# Tuning a nanobody against a Hahella CBS domain protein

The target is a protein containing CBS domains, from Hahella.

Target sequence (possibly one domain of the protein): MPIYLVDAGHRIITPLSVDPRIKSVEELKSISAIHPIGPQDHGTRENFPYSGSEQESAPEGDISRLNAHDVMSSPVLYGKQDWSLDEGLSFLHEHKIRHLPVRDDQEVVGFLVERELLQAKLEQPEATLADLCAPYLMVGDDADLRRVSLVLVERDLDGALVRNVQGEVIGVLTATDILKAIAHFEVEAWA

Starting nanobody, numbered sequentially along the chain: QVKLQESGGGLVQPGESLTLSCAVSVRDFSRVILGWYRQAPGKQREMVASITNSGRIRYLDSVKGRFTVSRDNTKNTVKLQMNSLKPEDTAIYYCNAYAKEFGRSKNYWGQGTQVTVSS

Backbone model:
């Protein structure tokens, strides 16, 4: 399963607890299989449910799954680890983003959010972006969006980096990206 | 759990030197920004020196050239060498650690150590 923390270039296998809200994740699967009920919804039943209960219990064909690749932001815009806080904040402002993957010459070294840079500017103004880097979340491009959402909530994280099977970082997945995907479904229900 | 323990305070004469030391118990010392703050009676706490994980250092203007902060990542300690002490340096000195815990940065403080400079 392709959800893990990265610390100093090492994959950390953390025991990700199964949240008691597992049923809410299964409930969301049911909602997405129905699609938004709004009048504009043509009942997009690409994974049309079979009438027999045996088929529903066996395959997952009745569930349309969103994964990290479906909702991630790309391309990835990187800060450099030796940047000052002001350089990082200016970059975020210029590109209208609030999440900043950070790299050195060879690899990703962190994943920062604007809030952290603002706090550090007030309290640790001599810090570079490298000084703020801590373990960050990495997910595979096929990672199930509901499961990623649970991990973000459990760890109090705002986002993750997305990698492909070759190990290349291909995107950023933020809580806002997840909300946009959900709201698109919710907006169709309103209609 | 993050814990900080200061040592090395005391009573000295003007012009003398003291070395403060702080033992820091934390999961990853190499990712912690460390500092020394002080608070004199009736005054607000002020930063005296800070040293980042990458070794960037900042000093309060009034102590530049007299105080030196250093960190030892193998012993998990931060030290403040205080030379040419003046009565105005009299204060409680606090060790500080600024550390990130999954999306949040927090300040951790020691209990403080008294430094008194008198004639």
């Amino acid at each position: 399963m392709p959800i893990y923390l990265v610390d100093a270039g090492h994959r950390i296998i953390t025991p990700l607890s199964v949240d008691p809200r597992i049923k809410s994740v299964e409930e969301l699967k049911s909602i997405s299989a129905i699609h938004p009920i709004g009048p504009q919804d043509h009942g997009t039943r690409e994974n049309f449910p079979y009438s027999g209960s045996e088929q529903e219990s066996a395959p997952e064909g009745d569930i349309s799954r969103l994964n990290a690749h479906d909702v991630m932001s790309s391309p990835v815009l990187y800060g450099k680890q030796d940047w000052s806080l002001d350089e990082g904040l200016s970059f975020l402002h210029e590109h209208k983003i609030r999440h900043l993957p950070v790299r050195d010459d060879q690899e990703v070294v962190g994943f920062l959010v604007e809030r952290e840079l603002l706090q550090a500017k007030l309290e640790q103004p001599e810090a570079t972006l490298a000084d703020l880097c801590a373990p960050y979340l990495m997910v595979g491009d096929d990672a199930d969006l509901r499961r990623v959402s649970l991990v973000l909530v459990e760890r109090d994280l705002d986002g993750a980096l997305v990698r492909n099977v070759q190990g290349e970082v291909i995107g950023v997945l933020t809580a806002t990206d997840i909300l946009k995907a959900i709201a698109h479904f919710e907006v169709e229900a309103w209609a | 759990q993050v814990k900080l323990q200061e040592s090395g305070g005391g009573l000295v004469q003007p012009g003398e030197s003291l070395t403060l030391s702080c033992a820091v118990s934390v999961r990853d010392f190499s990712r912690v920004i460390l500092g020394w703050y002080r608070q004199a009676p009736g005054k607000q706490r002020e930063m005296v020196a800070s040293i980042t994980n990458s070794g960037r250092i900042r000093y309060l203007d009034s102590v530049k050239g007299r105080f030196t902060v250093s960190r030892d990542n193998t012993k998990n300690t931060v030290k403040l060498q205080m030379n040419s002490l003046k009565p105005e340096d009299t204060a409680i000195y606090y060790c500080n650690a600024y550390a990130k815990e999954f999306g949040r940065s927090k300040n951790y403080w020691g209990q403080g150590t008294q430094v008194t400079v008198s004639s």

Every structure and binding outcome here is a computed prediction, not a measurement.

## Trial 1: N53→P

What does N53→P do to the binder's affinity for the target?

Prediction: It lowers it. In the binder's CDR2 loop, N53 rests against target D131 and hydrogen-bonds to its backbone. Proline keeps the contact but cannot donate a hydrogen bond, which probably explains the loss.

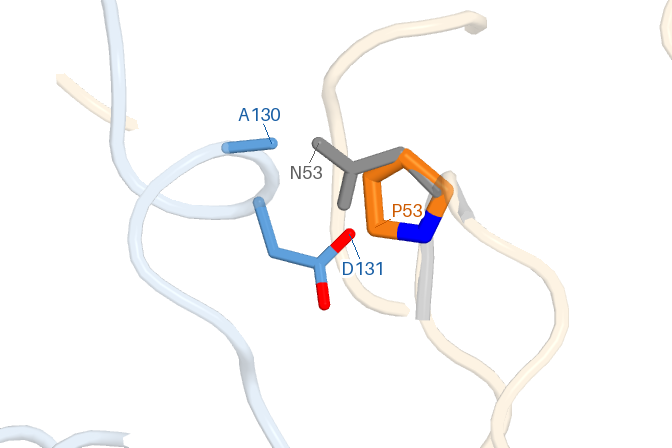
N53→P beside target A130 and D131, with the old side chain gray, the new one orange and target residues blue. The close-ups each come from a single predicted structure, whose polar contacts are dashed; the text counts only contacts that most of the models share.

## Trial 2: R31→Y

Is the R31→Y variant predicted to be the better binder?

Prediction: No, worse. R31, in CDR1, forms a salt bridge with target D7. Tyrosine hydrogen-bonds to D7 instead and spreads across target H10 and C133 through P135. That broader contact apparently cannot make up for the missing charge pair.

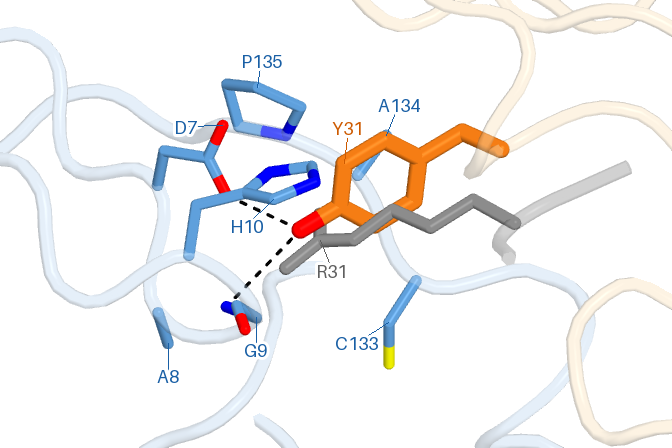
R31→Y with target D7 through H10 and C133 through P135.

## Trial 3: R31→L

Is R31→L likely to strengthen binding?

Prediction: No, it probably weakens it. Leucine gives up the salt bridge and only grazes target D7 and C133 through P135. A hydrocarbon side chain has little to offer a carboxylate.

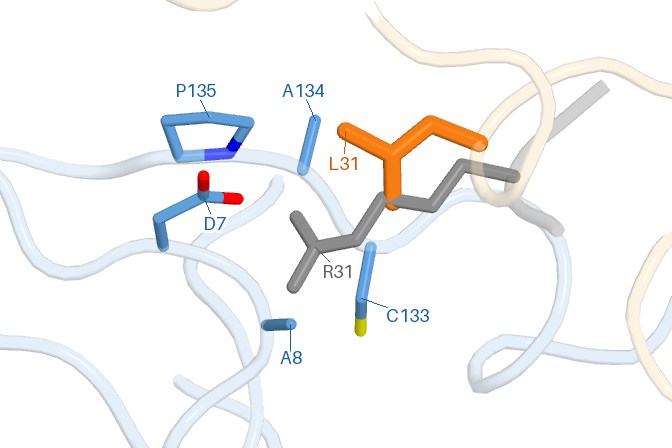
R31→L near target D7 and C133 through P135.

## Trial 4: F102→I

What does F102→I do to affinity?

Prediction: Nothing meaningful. F102, in CDR3, only brushes target R155 through L157, whereas isoleucine nestles against target L5, P135, Y136 and L157. Binder K100 loses its salt bridge to target E116, however, so gains and losses may cancel. The starting design remains the current lead.

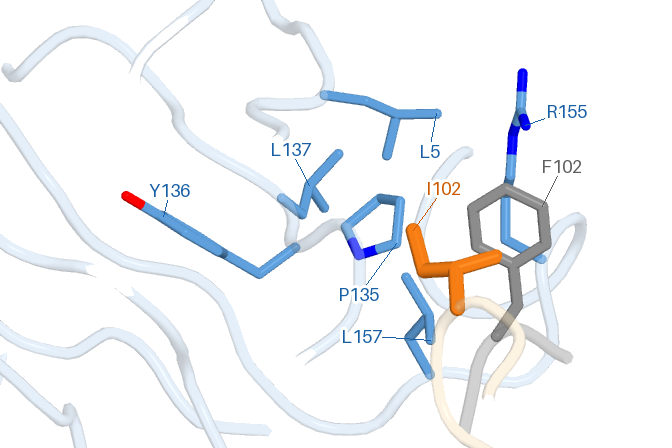
F102→I among target L5, P135, Y136 and L157.

## Trial 5: S54→G

Is the S54→G variant expected to bind better?

Prediction: No, worse. S54, in CDR2, hydrogen-bonds to target D131 through both its hydroxyl and its backbone. Glycine has no hydroxyl and loses the backbone bond too, perhaps because the loop becomes more flexible.

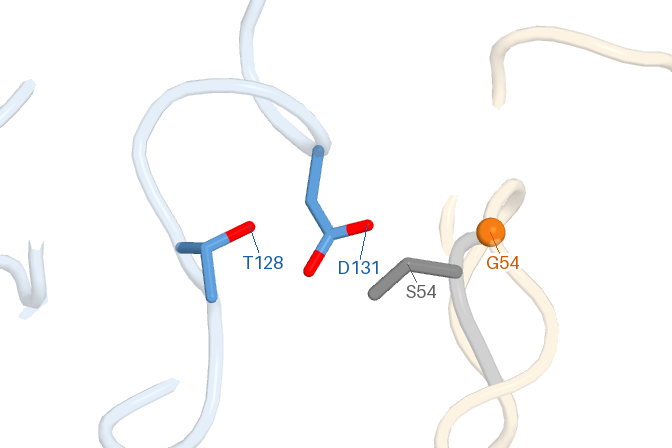
S54→G beside target T128 and D131.

## Trial 6: K100→M

Is K100→M likely to tighten binding?

Prediction: Yes, likely. K100, in CDR3, touches target A134 and forms a salt bridge with target E116. Methionine gives up the charge but still lies against E116 and now meets target L132, suggesting that hydrophobic contact is worth more here.

Nearby, binder Y98 gains contact with target A120, and binder S105 shifts its hydrogen bonding from target Q119 to E116. This variant becomes the current lead.

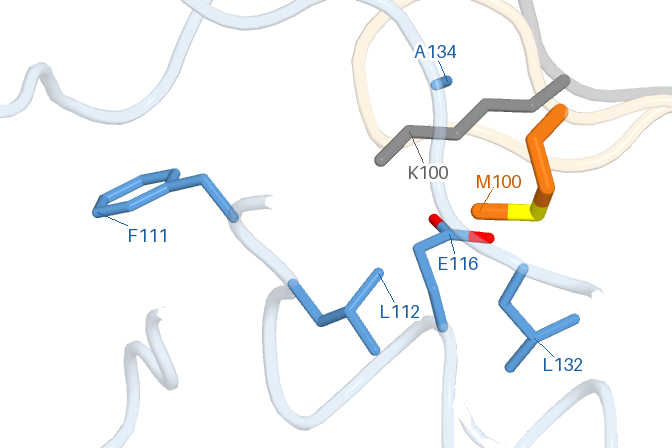
K100→M with target E116, L132 and A134.

## Trial 7: Y98→D

How does Y98→D affect affinity?

Prediction: It lowers it sharply. Y98, in CDR3, lies across target A120, E123 and Q124 and hydrogen-bonds to the A120 backbone. The variant cannot be placed reliably, so its contacts are unknown. Losing the ring and bringing a negative charge near E123 are both plausible causes.

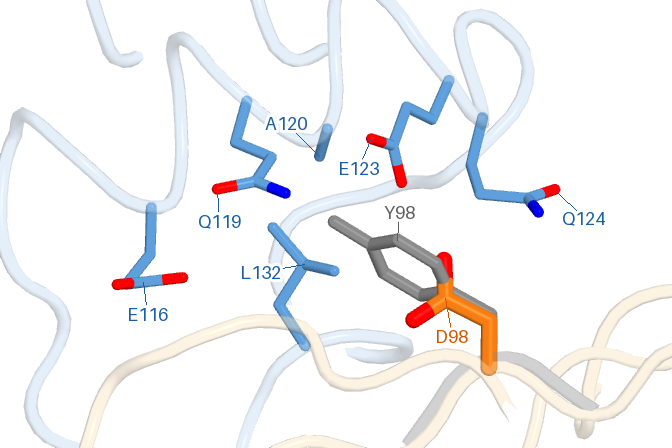
Y98→D overlaid on the current lead's pose, near target A120, E123 and Q124.

## Trial 8: M100→D

Is the M100→D variant predicted to outdo the current lead?

Prediction: No, it is far worse. Methionine sits against target E116 and L132, while aspartate yields no dependable model of the complex. A short acidic side chain would presumably repel E116 and pair poorly with L132.

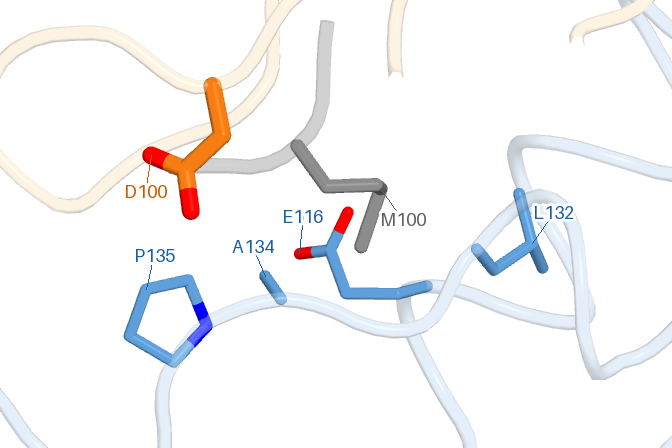
M100→D overlaid on the current lead's pose, near target E116 and L132.

## Trial 9: N53→D

Is N53→D likely to strengthen binding?

Prediction: No, it probably weakens it greatly. No trustworthy bound arrangement emerges. Aspartate has nearly the shape of asparagine, so the likely problem is trading a hydrogen-bond donor for a negative charge beside target D131.

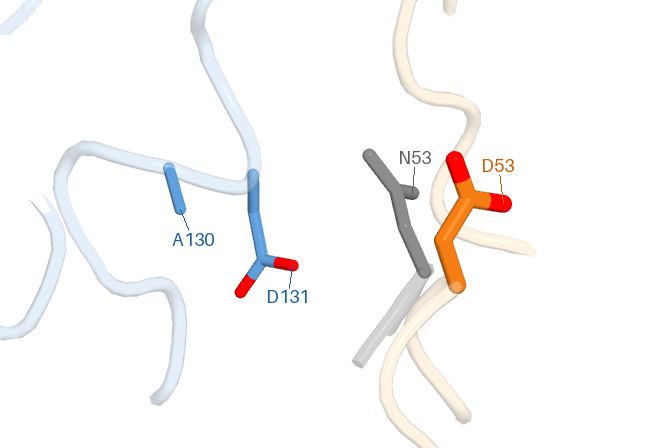
N53→D overlaid on the current lead's pose, beside target A130 and D131.

## Trial 10: N53→H

What does N53→H do to affinity?

Prediction: It lowers it. Histidine still touches target D131 and hydrogen-bonds to its side chain, but asparagine's bond to the D131 backbone disappears. The placement of the bond seems to matter more than simply having a polar residue.

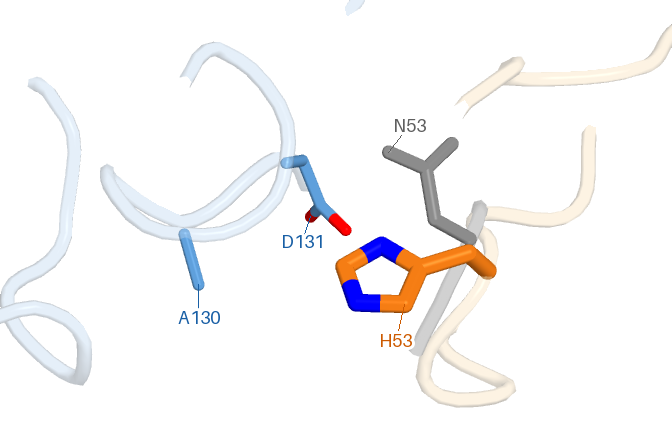
N53→H beside target A130 and D131.

## Trial 11: F102→S

Is the F102→S variant predicted to be the stronger binder?

Prediction: No, weaker. In the current lead, F102 leans on target L5 and L157. Serine makes only glancing contacts, and binder M100 loses touch with target L132. New backbone hydrogen bonds from binder G103 to target R115 and E116 apparently do not repay the lost hydrophobic contact.

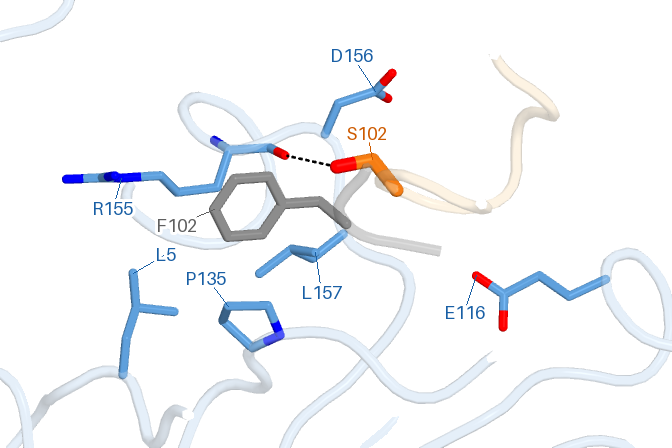
F102→S near target L5, E116 and R155 through L157.

## Trial 12: N53→F

Is N53→F likely to improve binding?

Prediction: No, it probably weakens it severely. Phenylalanine finds no stable contact in place of asparagine's hold on target D131, and neighboring binder S54 loses its backbone bond to that residue. The bulky nonpolar ring seems to unsettle this small polar network.

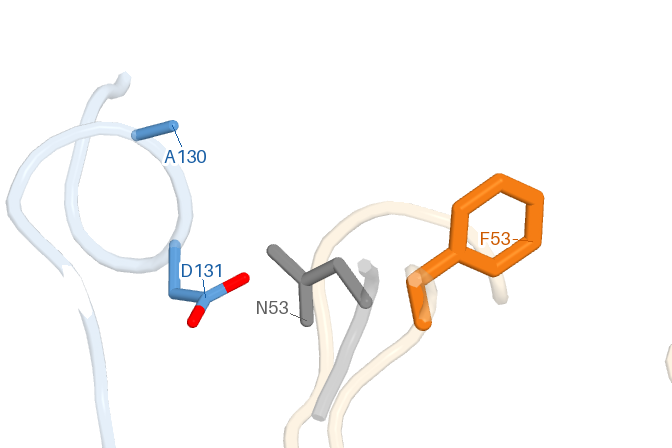
N53→F beside target A130 and D131.

## Trial 13: Y98→H

What happens to affinity with Y98→H?

Prediction: It falls steeply. Histidine touches and hydrogen-bonds to target Q124 but loses tyrosine's contacts with target A120 and E123. Binder S105 also lets go of target E116. Although binder S50 and T52 gain contacts, the smaller ring appears to cover too little of the target helix.

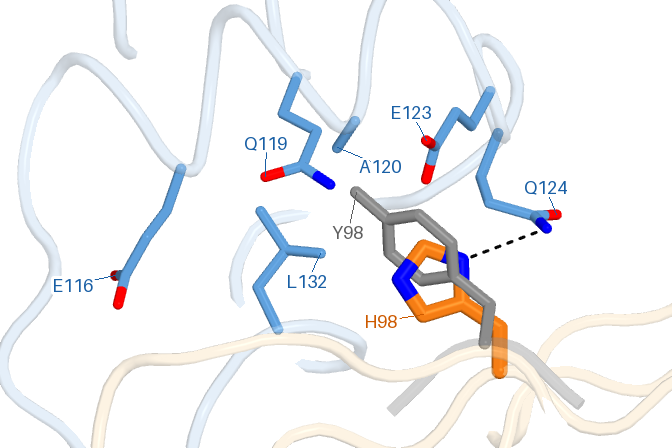
Y98→H with target E116, A120, E123 and Q124.

## Trial 14: R31→N

Is the R31→N variant expected to bind better?

Prediction: No, far worse. In the current lead, R31 both pairs with target D7 and hydrogen-bonds to the backbone of target C133. Asparagine does neither, probably because it is short and neutral. Binder S54, M100 and S105 lose contacts as well.

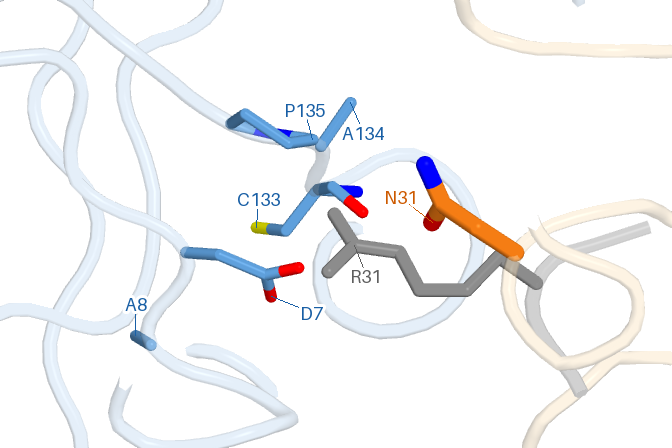
R31→N near target D7 and C133 through P135.

## Trial 15: F102→L

Is F102→L likely to strengthen binding?

Prediction: Yes, likely. Leucine meets the same target residues as phenylalanine, L5 and L157. Elsewhere, binder R104 loses both an unfavorable approach to target R115 and a salt bridge to target D156. Leucine may fit the hydrophobic patch more comfortably, but the contacts do not clearly explain the gain. The current lead now carries K100→M + F102→L.

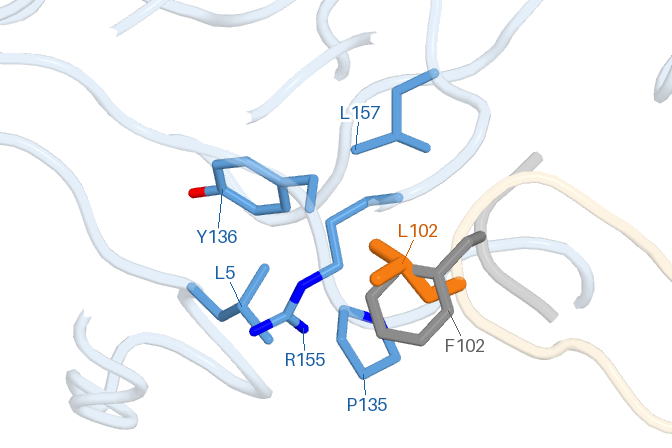
F102→L among target L5, P135, Y136 and L157.

## Trial 16: S54→T

What does S54→T do to affinity?

Prediction: Nothing meaningful; it holds steady. Threonine retains a hydroxyl and both hydrogen bonds to target D131. Its extra contact with D131 brings no evident benefit, and the current lead keeps serine.

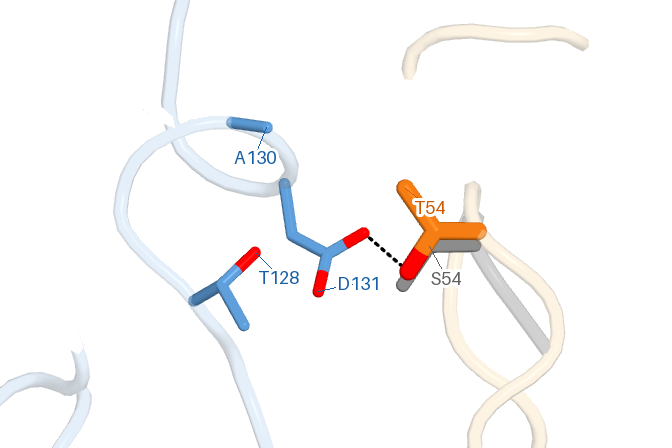
S54→T beside target T128, A130 and D131.

## Trial 17: Y98→H

With binder L102 in place, is the Y98→H variant predicted to be the better binder?

Prediction: No, worse. Tyrosine now spans target Q119, E123 and Q124, while histidine again holds only Q124. Binder N107 also loses its hydrogen bond to E123. Reduced coverage of the helix is once more the likely cost, despite new contacts from CDR2.

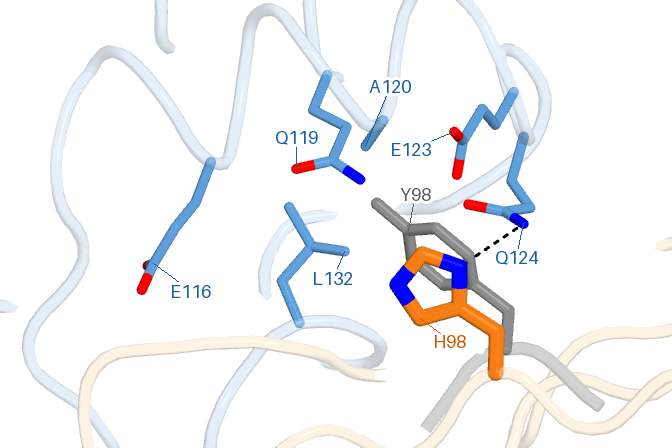
Y98→H with target Q119, E123 and Q124.

## Trial 18: R56→K

Is R56→K likely to tighten binding?

Prediction: No, it is probably neutral. At this CDR2 position, both side chains lie against target E126 and T128, suggesting that either long, positive residue will serve. Binder R104 regains its salt bridge to target D156 without evident benefit, and the replacement is not carried forward.

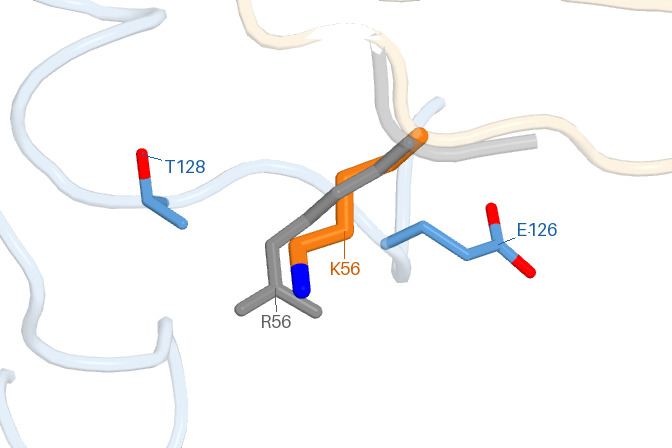
R56→K beside target E126 and T128.

## The final design: K100→M + F102→L

The best design carries these two CDR3 replacements and is predicted to bind far better than the starting nanobody, with moderate confidence in the modelled interface.

Final sequence: QVKLQESGGGLVQPGESLTLSCAVSVRDFSRVILGWYRQAPGKQREMVASITNSGRIRYLDSVKGRFTVSRDNTKNTVKLQMNSLKPEDTAIYYCNAYAMELGRSKNYWGQGTQVTVSS

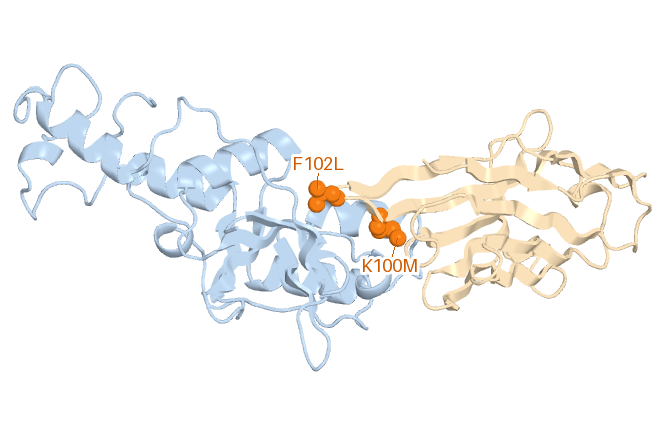
The final complex, with the target pale blue, the binder pale orange and the side chains from K100→M + F102→L as orange spheres.

## What this target wants from a binder

In the binder's CDR3, the predictions favor a broad tyrosine ring at 98 lying against target E123 and Q124, methionine at 100 reaching target L132, and a hydrophobic residue at 102 meeting target L5 and L157. Leucine is preferred to phenylalanine there.

In CDR1 and CDR2, they favor specific polar contacts: arginine at 31 to pair with target D7, asparagine at 53 to bond with the backbone of target D131, and serine or threonine at 54 to hold the D131 side chain. Binder position 56 accepts arginine or lysine.

The predictions argue against aspartate at binder positions 53, 98 and 100, each of which faces an acidic target residue. They also disfavor losing the charge at 31, placing a ring at 53, removing the hydroxyl at 54, or putting a smaller polar residue at 98 or 102.